# Antibody Fv design against a Streptomyces Immunity 7 family protein

Target, an Immunity 7 family protein from unclassified Streptomyces (possibly one domain of it): MYEFHGWFGISEDPYEDDAQSLRSGVEELRARIGTVQWSSSCKVVLDVFNGLPVVTAAGQTNHKGYEAEQLDELVAYIARRFPGSWGLLHDRSDEGDLPNADNAFRVRVMRRGGESRSASIPSSRRAIR

Starting Fv, numbered sequentially along each chain: VH: DVQLQESGPGLVKPSQSLSLTCTVTGYSLTRRSKQNWIRQFPGNKLEWMGYIRSGGSTRYNPSLKSRISITRDTSKNQFFLQLNSVTTEDTATYYCAIEVGPNIYWGQGTLVTVSA VL: DIVLTQSPTIMSVSPGEKVTLTCSASSSVSKWLLYWYQQKPGSSPKVWIYSASTLTSGVPARFSGSGSGTSYSLTISSMEAEDAASYFCLQESSYPDTFGGGTKLELK

Here is the predicted structure of the unmutated complex.
Amino acid sequence: MYEFHGWFGISEDPYEDDAQSLRSGVEELRARIGTVQWSSSCKVVLDVFNGLPVVTAAGQTNHKGYEAEQLDELVAYIARRFPGSWGLLHDRSDEGDLPNADNAFRVRVMRRGGESRSASIPSSRRAIR
Amino acid sequence: DVQLQESGPGLVKPSQSLSLTCTVTGYSLTRRSKQNWIRQFPGNKLEWMGYIRSGGSTRYNPSLKSRISITRDTSKNQFFLQLNSVTTEDTATYYCAIEVGPNIYWGQGTLVTVSA
Amino acid sequence: DIVLTQSPTIMSVSPGEKVTLTCSASSSVSKWLLYWYQQKPGSSPKVWIYSASTLTSGVPARFSGSGSGTSYSLTISSMEAEDAASYFCLQESSYPDTFGGGTKLELK
Repeated sequence: MYEFHGWFGISEDPYEDDAQSLRSGVEELRARIGTVQWSSSCKVVLDVFNGLPVVTAAGQTNHKGYEAEQLDELVAYIARRFPGSWGLLHDRSDEGDLPNADNAFRVRVMRRGGESRSASIPSSRRAIR
Repeated sequence: DVQLQESGPGLVKPSQSLSLTCTVTGYSLTRRSKQNWIRQFPGNKLEWMGYIRSGGSTRYNPSLKSRISITRDTSKNQFFLQLNSVTTEDTATYYCAIEVGPNIYWGQGTLVTVSA
Repeated sequence: DIVLTQSPTIMSVSPGEKVTLTCSASSSVSKWLLYWYQQKPGSSPKVWIYSASTLTSGVPARFSGSGSGTSYSLTISSMEAEDAASYFCLQESSYPDTFGGGTKLELK
């Protein structure tokens, strides 16, 4: 079993956004998310909440595989193209291939403006229940 | 039609600073883009040097660390490279490039030779 | 830094032959941020393929790109004289952006 939950607030710049540029970038991101063949047990979408573009992700699959890979790619894309973004992704696998025990989630954190952001697993985590 | 042109001295002495200008036509640097510098060494190896974004933030290749500065003047539609304390190893063809969505537009490149 | 290894460094190919160029990454890269460039002598590099598999406008249909994770390839289904050039992969998935060392494709 693999499960994930998270969200990312989308911003192009750590200090200031251009509204027209952000809208164009958000539409590109929505289109790229739409190219992924997400399982029917998963929902990964870009919505706008009170003027804030937000990627929300939630799902559960029988095995860790395709969705975990696509989430890694999505995180890398957001970090590279939208460096003002921030948020969290929690995931967990009962197959013993993630850090932390079966009774905890791995927490991946996206931080605004950090030069060390990457698609790879963060070096430190905090479990969230 | 977006066009980029590099300009600056073709010869720089060791320990001095290399300064280049990229002049952009057909696209305003106040609009969303990343303004990059890339160099190509003798032997064809390419190195991304860094960029400045339309919002003013910069990101540099760690290999160049405190030697590099990328700045811009949006009123002139130009952006600039400064590379300090150059050595003969900095001899390369220097390109400016702008990223606009999925598109990238390159200048023609300018050879900079570092020689005593 | 992510190291992109391209092999072979030089490839000589007869007209009409299928060509496969490879790009190996030292760690996983997002295919959305994997590019191929073509460069002819005396010219600046040109984006040939973006997002690992999407051809830039004007690129002939005989070109294709594929891969994910650490293994990517560019394929020419039938070599033509104008395809002789140097080809570079680029990753923007992890800072800093890095290019592969390139493959020089020559017509035999």

All structures and binding effects described here were predicted by computation, not measured.

## Heavy CDR2 and the light-chain loops

In trial 1, predicted binding after heavy R53K + light K31V was weaker. These changes shortened a basic side chain in heavy CDR2 and removed a charge from light CDR1. Neither design had a reliable pose, so no contact could explain the result, and the starting Fv remained the parent sequence.

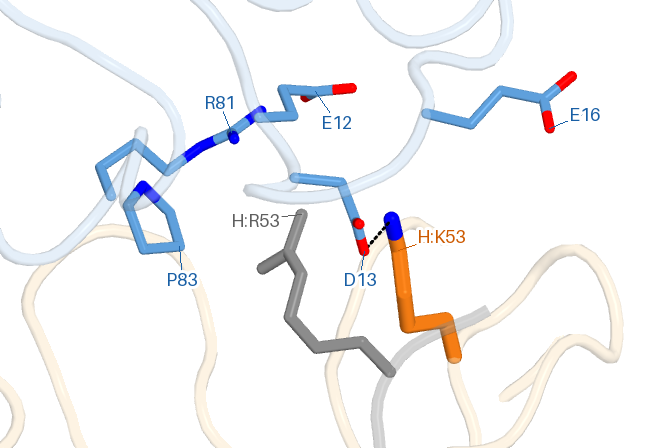
Heavy R53K with target E12, D13, E16, R81 and P83; close-ups show the old side chain in gray, the new in orange and target residues in blue. These views use one predicted model apiece and draw its polar contacts as dashes; the description keeps to bonds found in a majority of the models.

In trial 2, the light L33E + Y35D variant's predicted affinity decreased. Two acids replaced hydrophobic and aromatic side chains in CDR1. The binding mode stayed uncertain, and the pair was dropped.

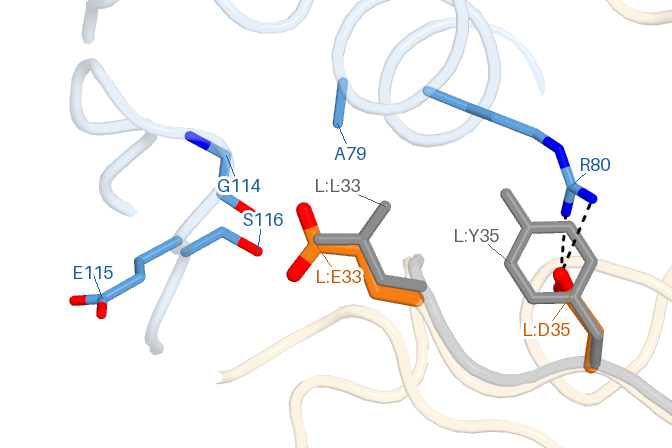
Light L33E + Y35D with target A79, R80 and E115, the old binder overlaid on the new pose.

In trial 3, the modelled complex with light L33V + D97E was less tight than that of the parent sequence. These conservative changes shortened a CDR1 side chain and lengthened a CDR3 acid. Again there was no dependable pose to interpret, and neither was kept.

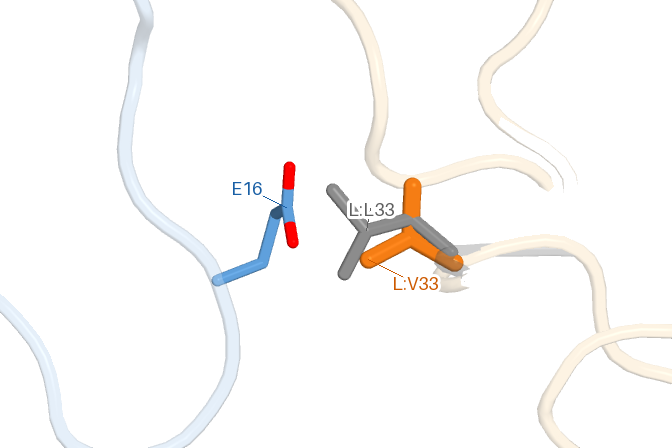
Light L33V with target E16, the old binder superimposed on the new pose.

## The CDR1 loops and heavy CDR2

In trial 4, with heavy K34R + light K31R introduced, predicted affinity rose sharply. A well-defined pose appeared. Heavy R34 lay against target R80 and hydrogen-bonded to its backbone, despite their like charges. Light R31 packed against target E73, formed a salt bridge with it and hydrogen-bonded to target Q70.

Arginine reaches farther than lysine and offers more hydrogen-bond donors, which may have helped at either CDR1 site. The pair entered the parent sequence together.

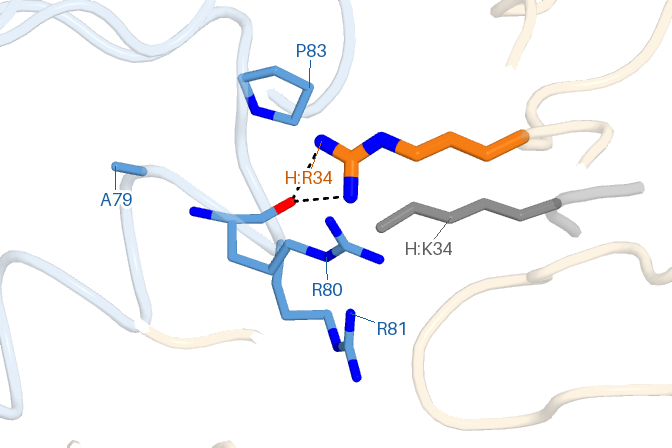
Heavy K34R with target A79, R80, R81 and P83.

In trial 5, computed binding after heavy R53F was about the same. The CDR2 arginine had only grazed target P14, P83 and G113, and phenylalanine made no lasting contact. Heavy R32 traded a hydrogen bond to target S21 for one to the backbone of target R81, and light W32 gained packing against target E73. Heavy position 53 seemed to contribute little, and arginine stayed.

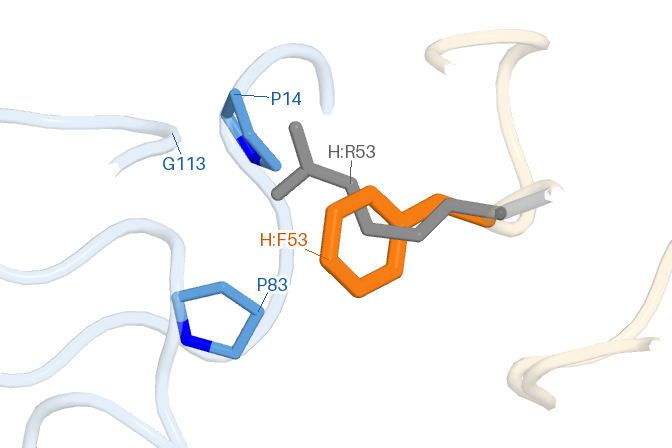
Heavy R53F with target P14, P83 and G113.

In trial 6, the heavy S54K variant's predicted affinity increased. Serine had brushed target D13, while lysine brushed both D13 and E16, and heavy R32 lost its hydrogen bond to target S21. The new contacts were faint, but a positive charge beside this acidic target loop plausibly helped. The change was carried forward.

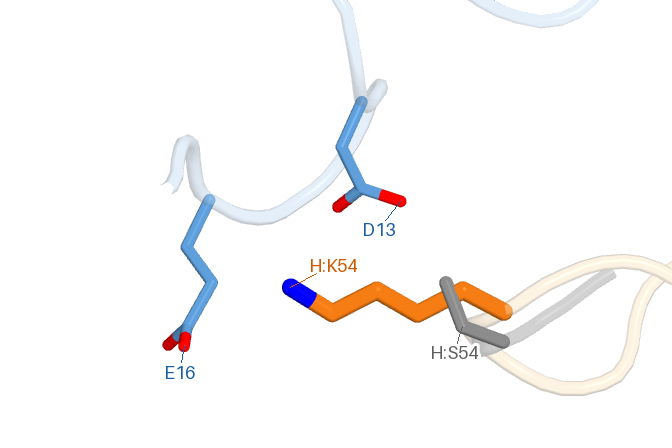
Heavy S54K with target D13 and E16.

## The loops facing the target helices and their flanks

In trial 7, the heavy G101L + light S93K variant was predicted to bind less tightly than the parent sequence. Both CDR3 positions went from glancing contact to packing, heavy L101 against target R81 and light K93 against target A76. Light W32 also reached target I33, and light Y95 hydrogen-bonded to target R80.

The added contacts did not explain the loss. Leucine may have strained the loop, or lysine may have been unwelcome near the target's arginines. Both changes were discarded.

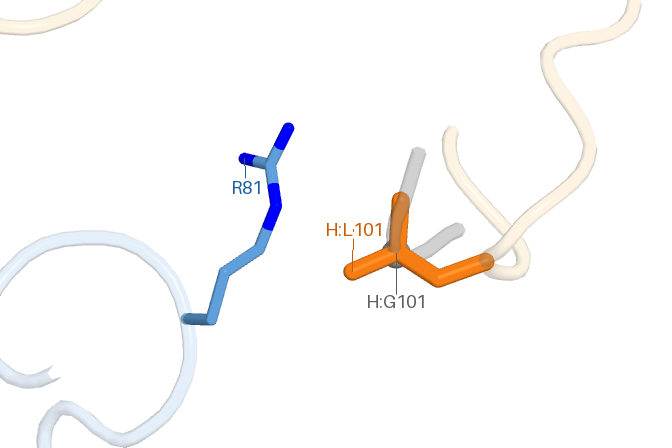
Heavy G101L with target R81.

In trial 8, with heavy R59Y + light W32F introduced, predicted affinity fell steeply. Heavy R59 in CDR2 had packed against target E115 and formed a salt bridge with it, whereas tyrosine made no stable contact. Light W32 in CDR1 had covered target R32, V36, E73, L74 and Y77, but the smaller phenylalanine lost V36 and L74. Either loss could have mattered, and the parent sequence was retained.

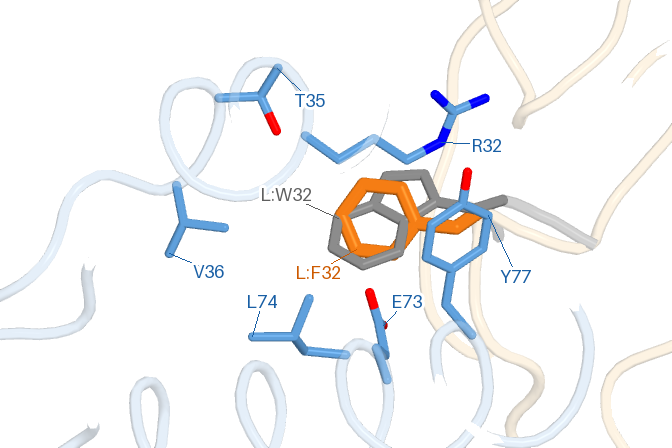
Light W32F with target R32, V36, E73, L74 and Y77.

In trial 9, predicted binding after heavy R32K + P102E was stronger. In CDR1, lysine preserved arginine's packing and salt bridge with target E12. In CDR3, proline had scarcely touched target E28 and R81, while glutamate formed salt bridges with target R32 and R81, although it lay near the like-charged E28. The new ion pairs were a plausible cause, but P102E was not tested alone. Both changes joined the parent sequence.

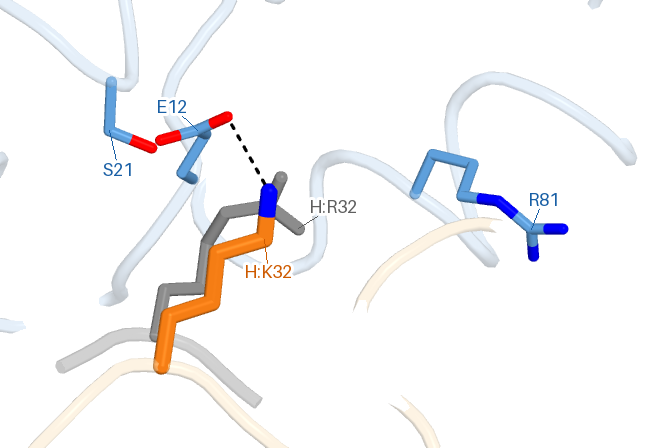
Heavy R32K with target E12, S21 and R81.

In trial 10, the light L33N + D97L variant's computed affinity decreased greatly. Light L33 had rested against target A76, Y77 and R80, and light D97 had formed a salt bridge with target R80. The variant had no reliable pose and was set aside. Removing both a hydrophobic contact and a countercharge probably undermined the hold on this helix.

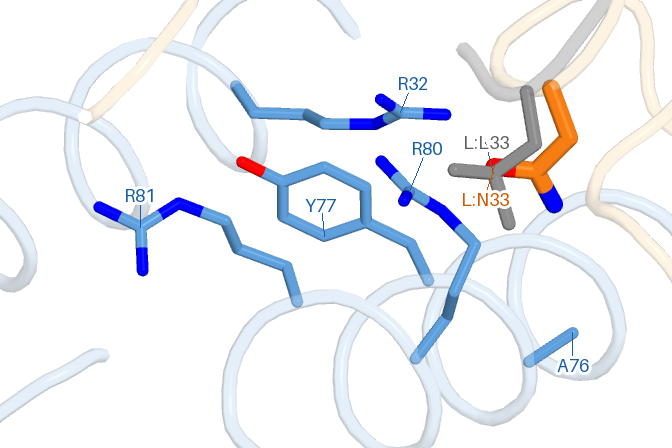
Light L33N with target R32, A76, Y77, R80 and R81.

In trial 11, the modelled complex with heavy R59K + light W32L was far less tight than that of the parent sequence. Heavy R59 by now had no persistent target contact, and lysine made none. Light L32 touched target R32 and Y77 just as tryptophan had, and light R31 gained packing against target E73.

These contacts did not account for the drop. The broad indole ring may have mattered, as in trial 8, but both trials also replaced heavy R59. The pair was not kept.

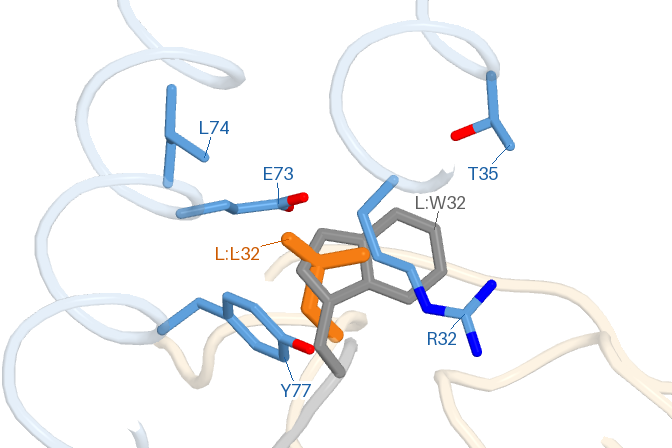
Light W32L with target R32, T35, E73, L74 and Y77.

## Around target R80 and R81

In trial 12, with heavy R59Y + light E92D + light S93N introduced, predicted affinity fell sharply. In light CDR3, E92 had packed against target R80 and formed salt bridges with R80 and R81, while S93 had grazed target A76. Heavy R59 had made no regular contact. The variant lacked a trustworthy pose, leaving the cause unresolved among the three changes, and all were dropped.

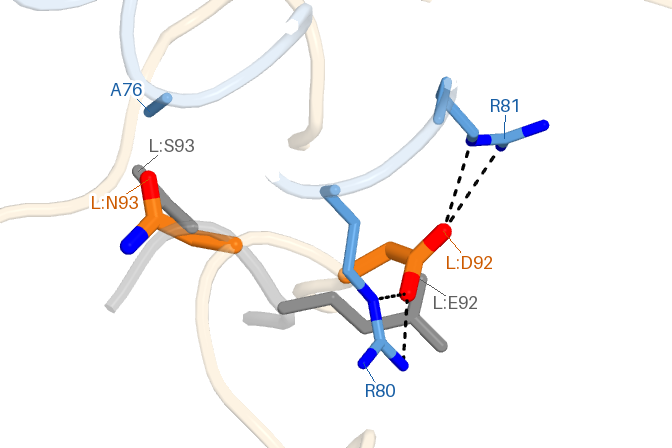
Light E92D + S93N with target A76, R80 and R81.

In trial 13, predicted binding after heavy R31K + heavy Q35G + light E92L was stronger. Neither heavy CDR1 position held a contact with the target before or after. Light L92 kept the packing against target R80 but gave up both salt bridges.

The contacts did not explain the gain, though they showed that an acid was dispensable at light 92 in this combination. Leucine may have suited the aliphatic stem of target R80, or the heavy changes may have acted indirectly. All three entered the parent sequence.

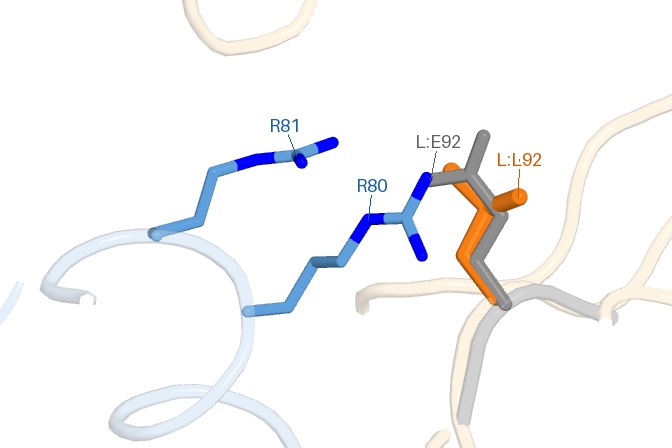
Light E92L with target R80 and R81.

In trial 14, the heavy G101A variant's predicted affinity was roughly maintained. Both residues hydrogen-bonded to target R81 through their backbone, an interaction that needs no side chain. A methyl group was apparently tolerated in this CDR3 position, but glycine was retained.

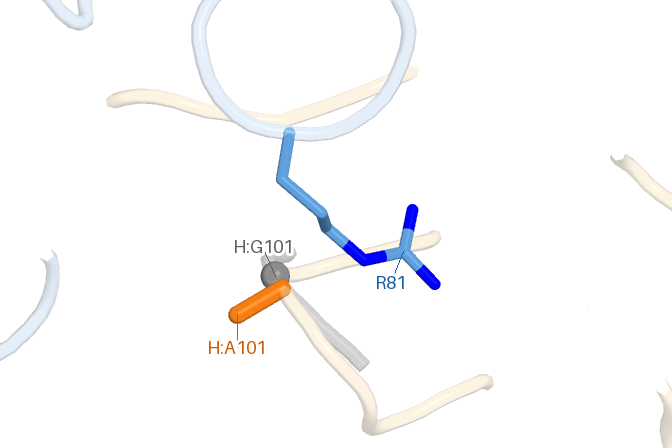
Heavy G101A with target R81.

In trial 15, the light S51L + L92I variant was predicted to bind about as tightly as the parent sequence. In CDR2, leucine replaced serine's hydrogen bond to target R32 with packing. Light I92 still lay against target R80 and added a hydrogen bond to it through its own backbone. The changes may have been individually neutral or may have cancelled, and neither was adopted.

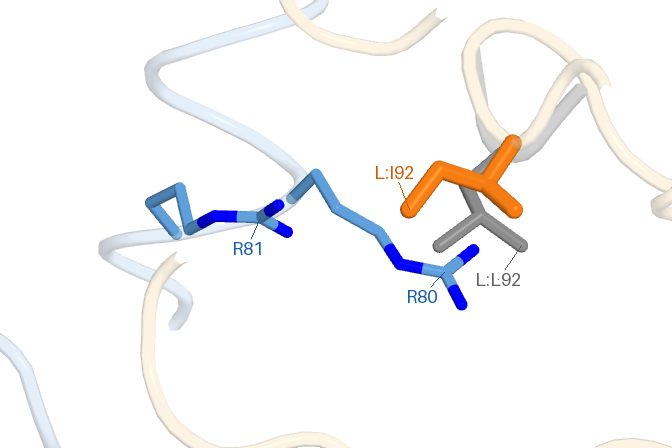
Light L92I with target R80 and R81.

In trial 16, with heavy Y51L introduced, predicted affinity fell. Both residues only skimmed target R80, but neighboring contacts shifted. Heavy R53 gained a hydrogen bond to the backbone of target G113, the heavy G55 backbone bonded to target D13, and heavy S57 packed against target Y15.

Meanwhile, heavy R34 lost its packing against target R80, and heavy K54 lost the salt bridge it had by then formed with target D13. The tyrosine ring probably helped position these neighbors, and it stayed.

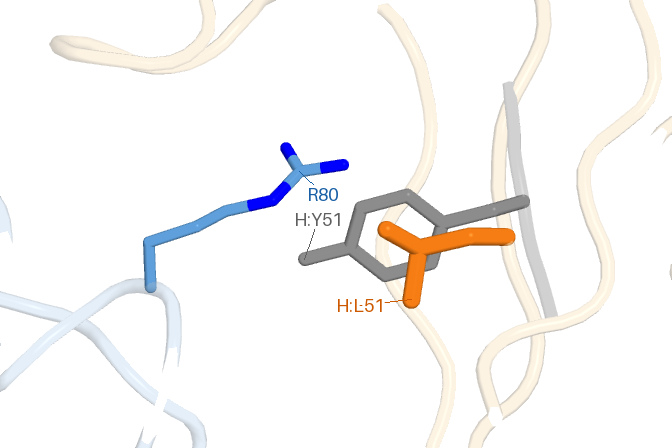
Heavy Y51L with target R80.

## The complete interface

The best design came from trial 13 and carried heavy R31K + R32K + K34R + Q35G + S54K + P102E and light K31R + E92L. It had a confidently modelled interface and was predicted to bind far better than the starting Fv.

Final sequence: VH: DVQLQESGPGLVKPSQSLSLTCTVTGYSLTKKSRGNWIRQFPGNKLEWMGYIRKGGSTRYNPSLKSRISITRDTSKNQFFLQLNSVTTEDTATYYCAIEVGENIYWGQGTLVTVSA VL: DIVLTQSPTIMSVSPGEKVTLTCSASSSVSRWLLYWYQQKPGSSPKVWIYSASTLTSGVPARFSGSGSGTSYSLTISSMEAEDAASYFCLQLSSYPDTFGGGTKLELK

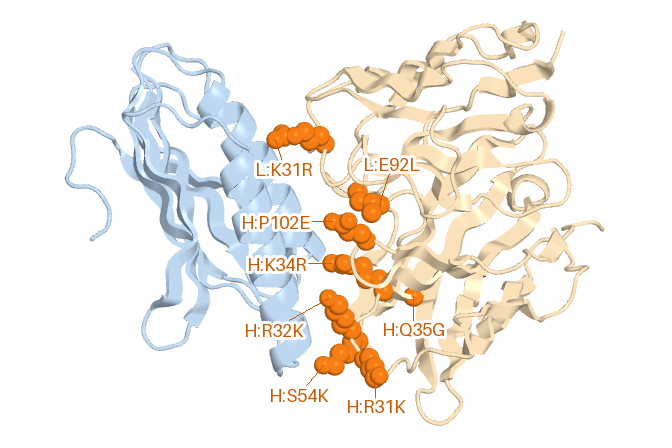
The whole final complex, with the target in pale blue, the binder in pale orange and side chains that differ from the start as orange spheres.

## What the predictions favor

The modelled interface centered on the target's helical R80 and R81. The predictions favored surrounding them with acids at heavy E99 and light D97, hydrogen bonds from heavy R34, the heavy G101 backbone and light Y35, and aliphatic packing from light L33 and L92. Light W32 provided a broad aromatic contact with target R32, V36, E73, L74 and Y77.

Around this center, the favored designs matched the target's charges: light R31 with target E73, heavy K32 with target E12, heavy K54 with target D13, and heavy E102 with target R32. Heavy 53 tolerated phenylalanine, and heavy 101 tolerated alanine.

The predictions argued against replacing heavy Y51 with leucine, despite its slight direct contact. They also disfavored variants that shrank light W32, made light L33 polar or smaller, replaced light D97, light S93 or heavy R59, or put leucine at heavy 101, although each of these was tested only alongside other changes.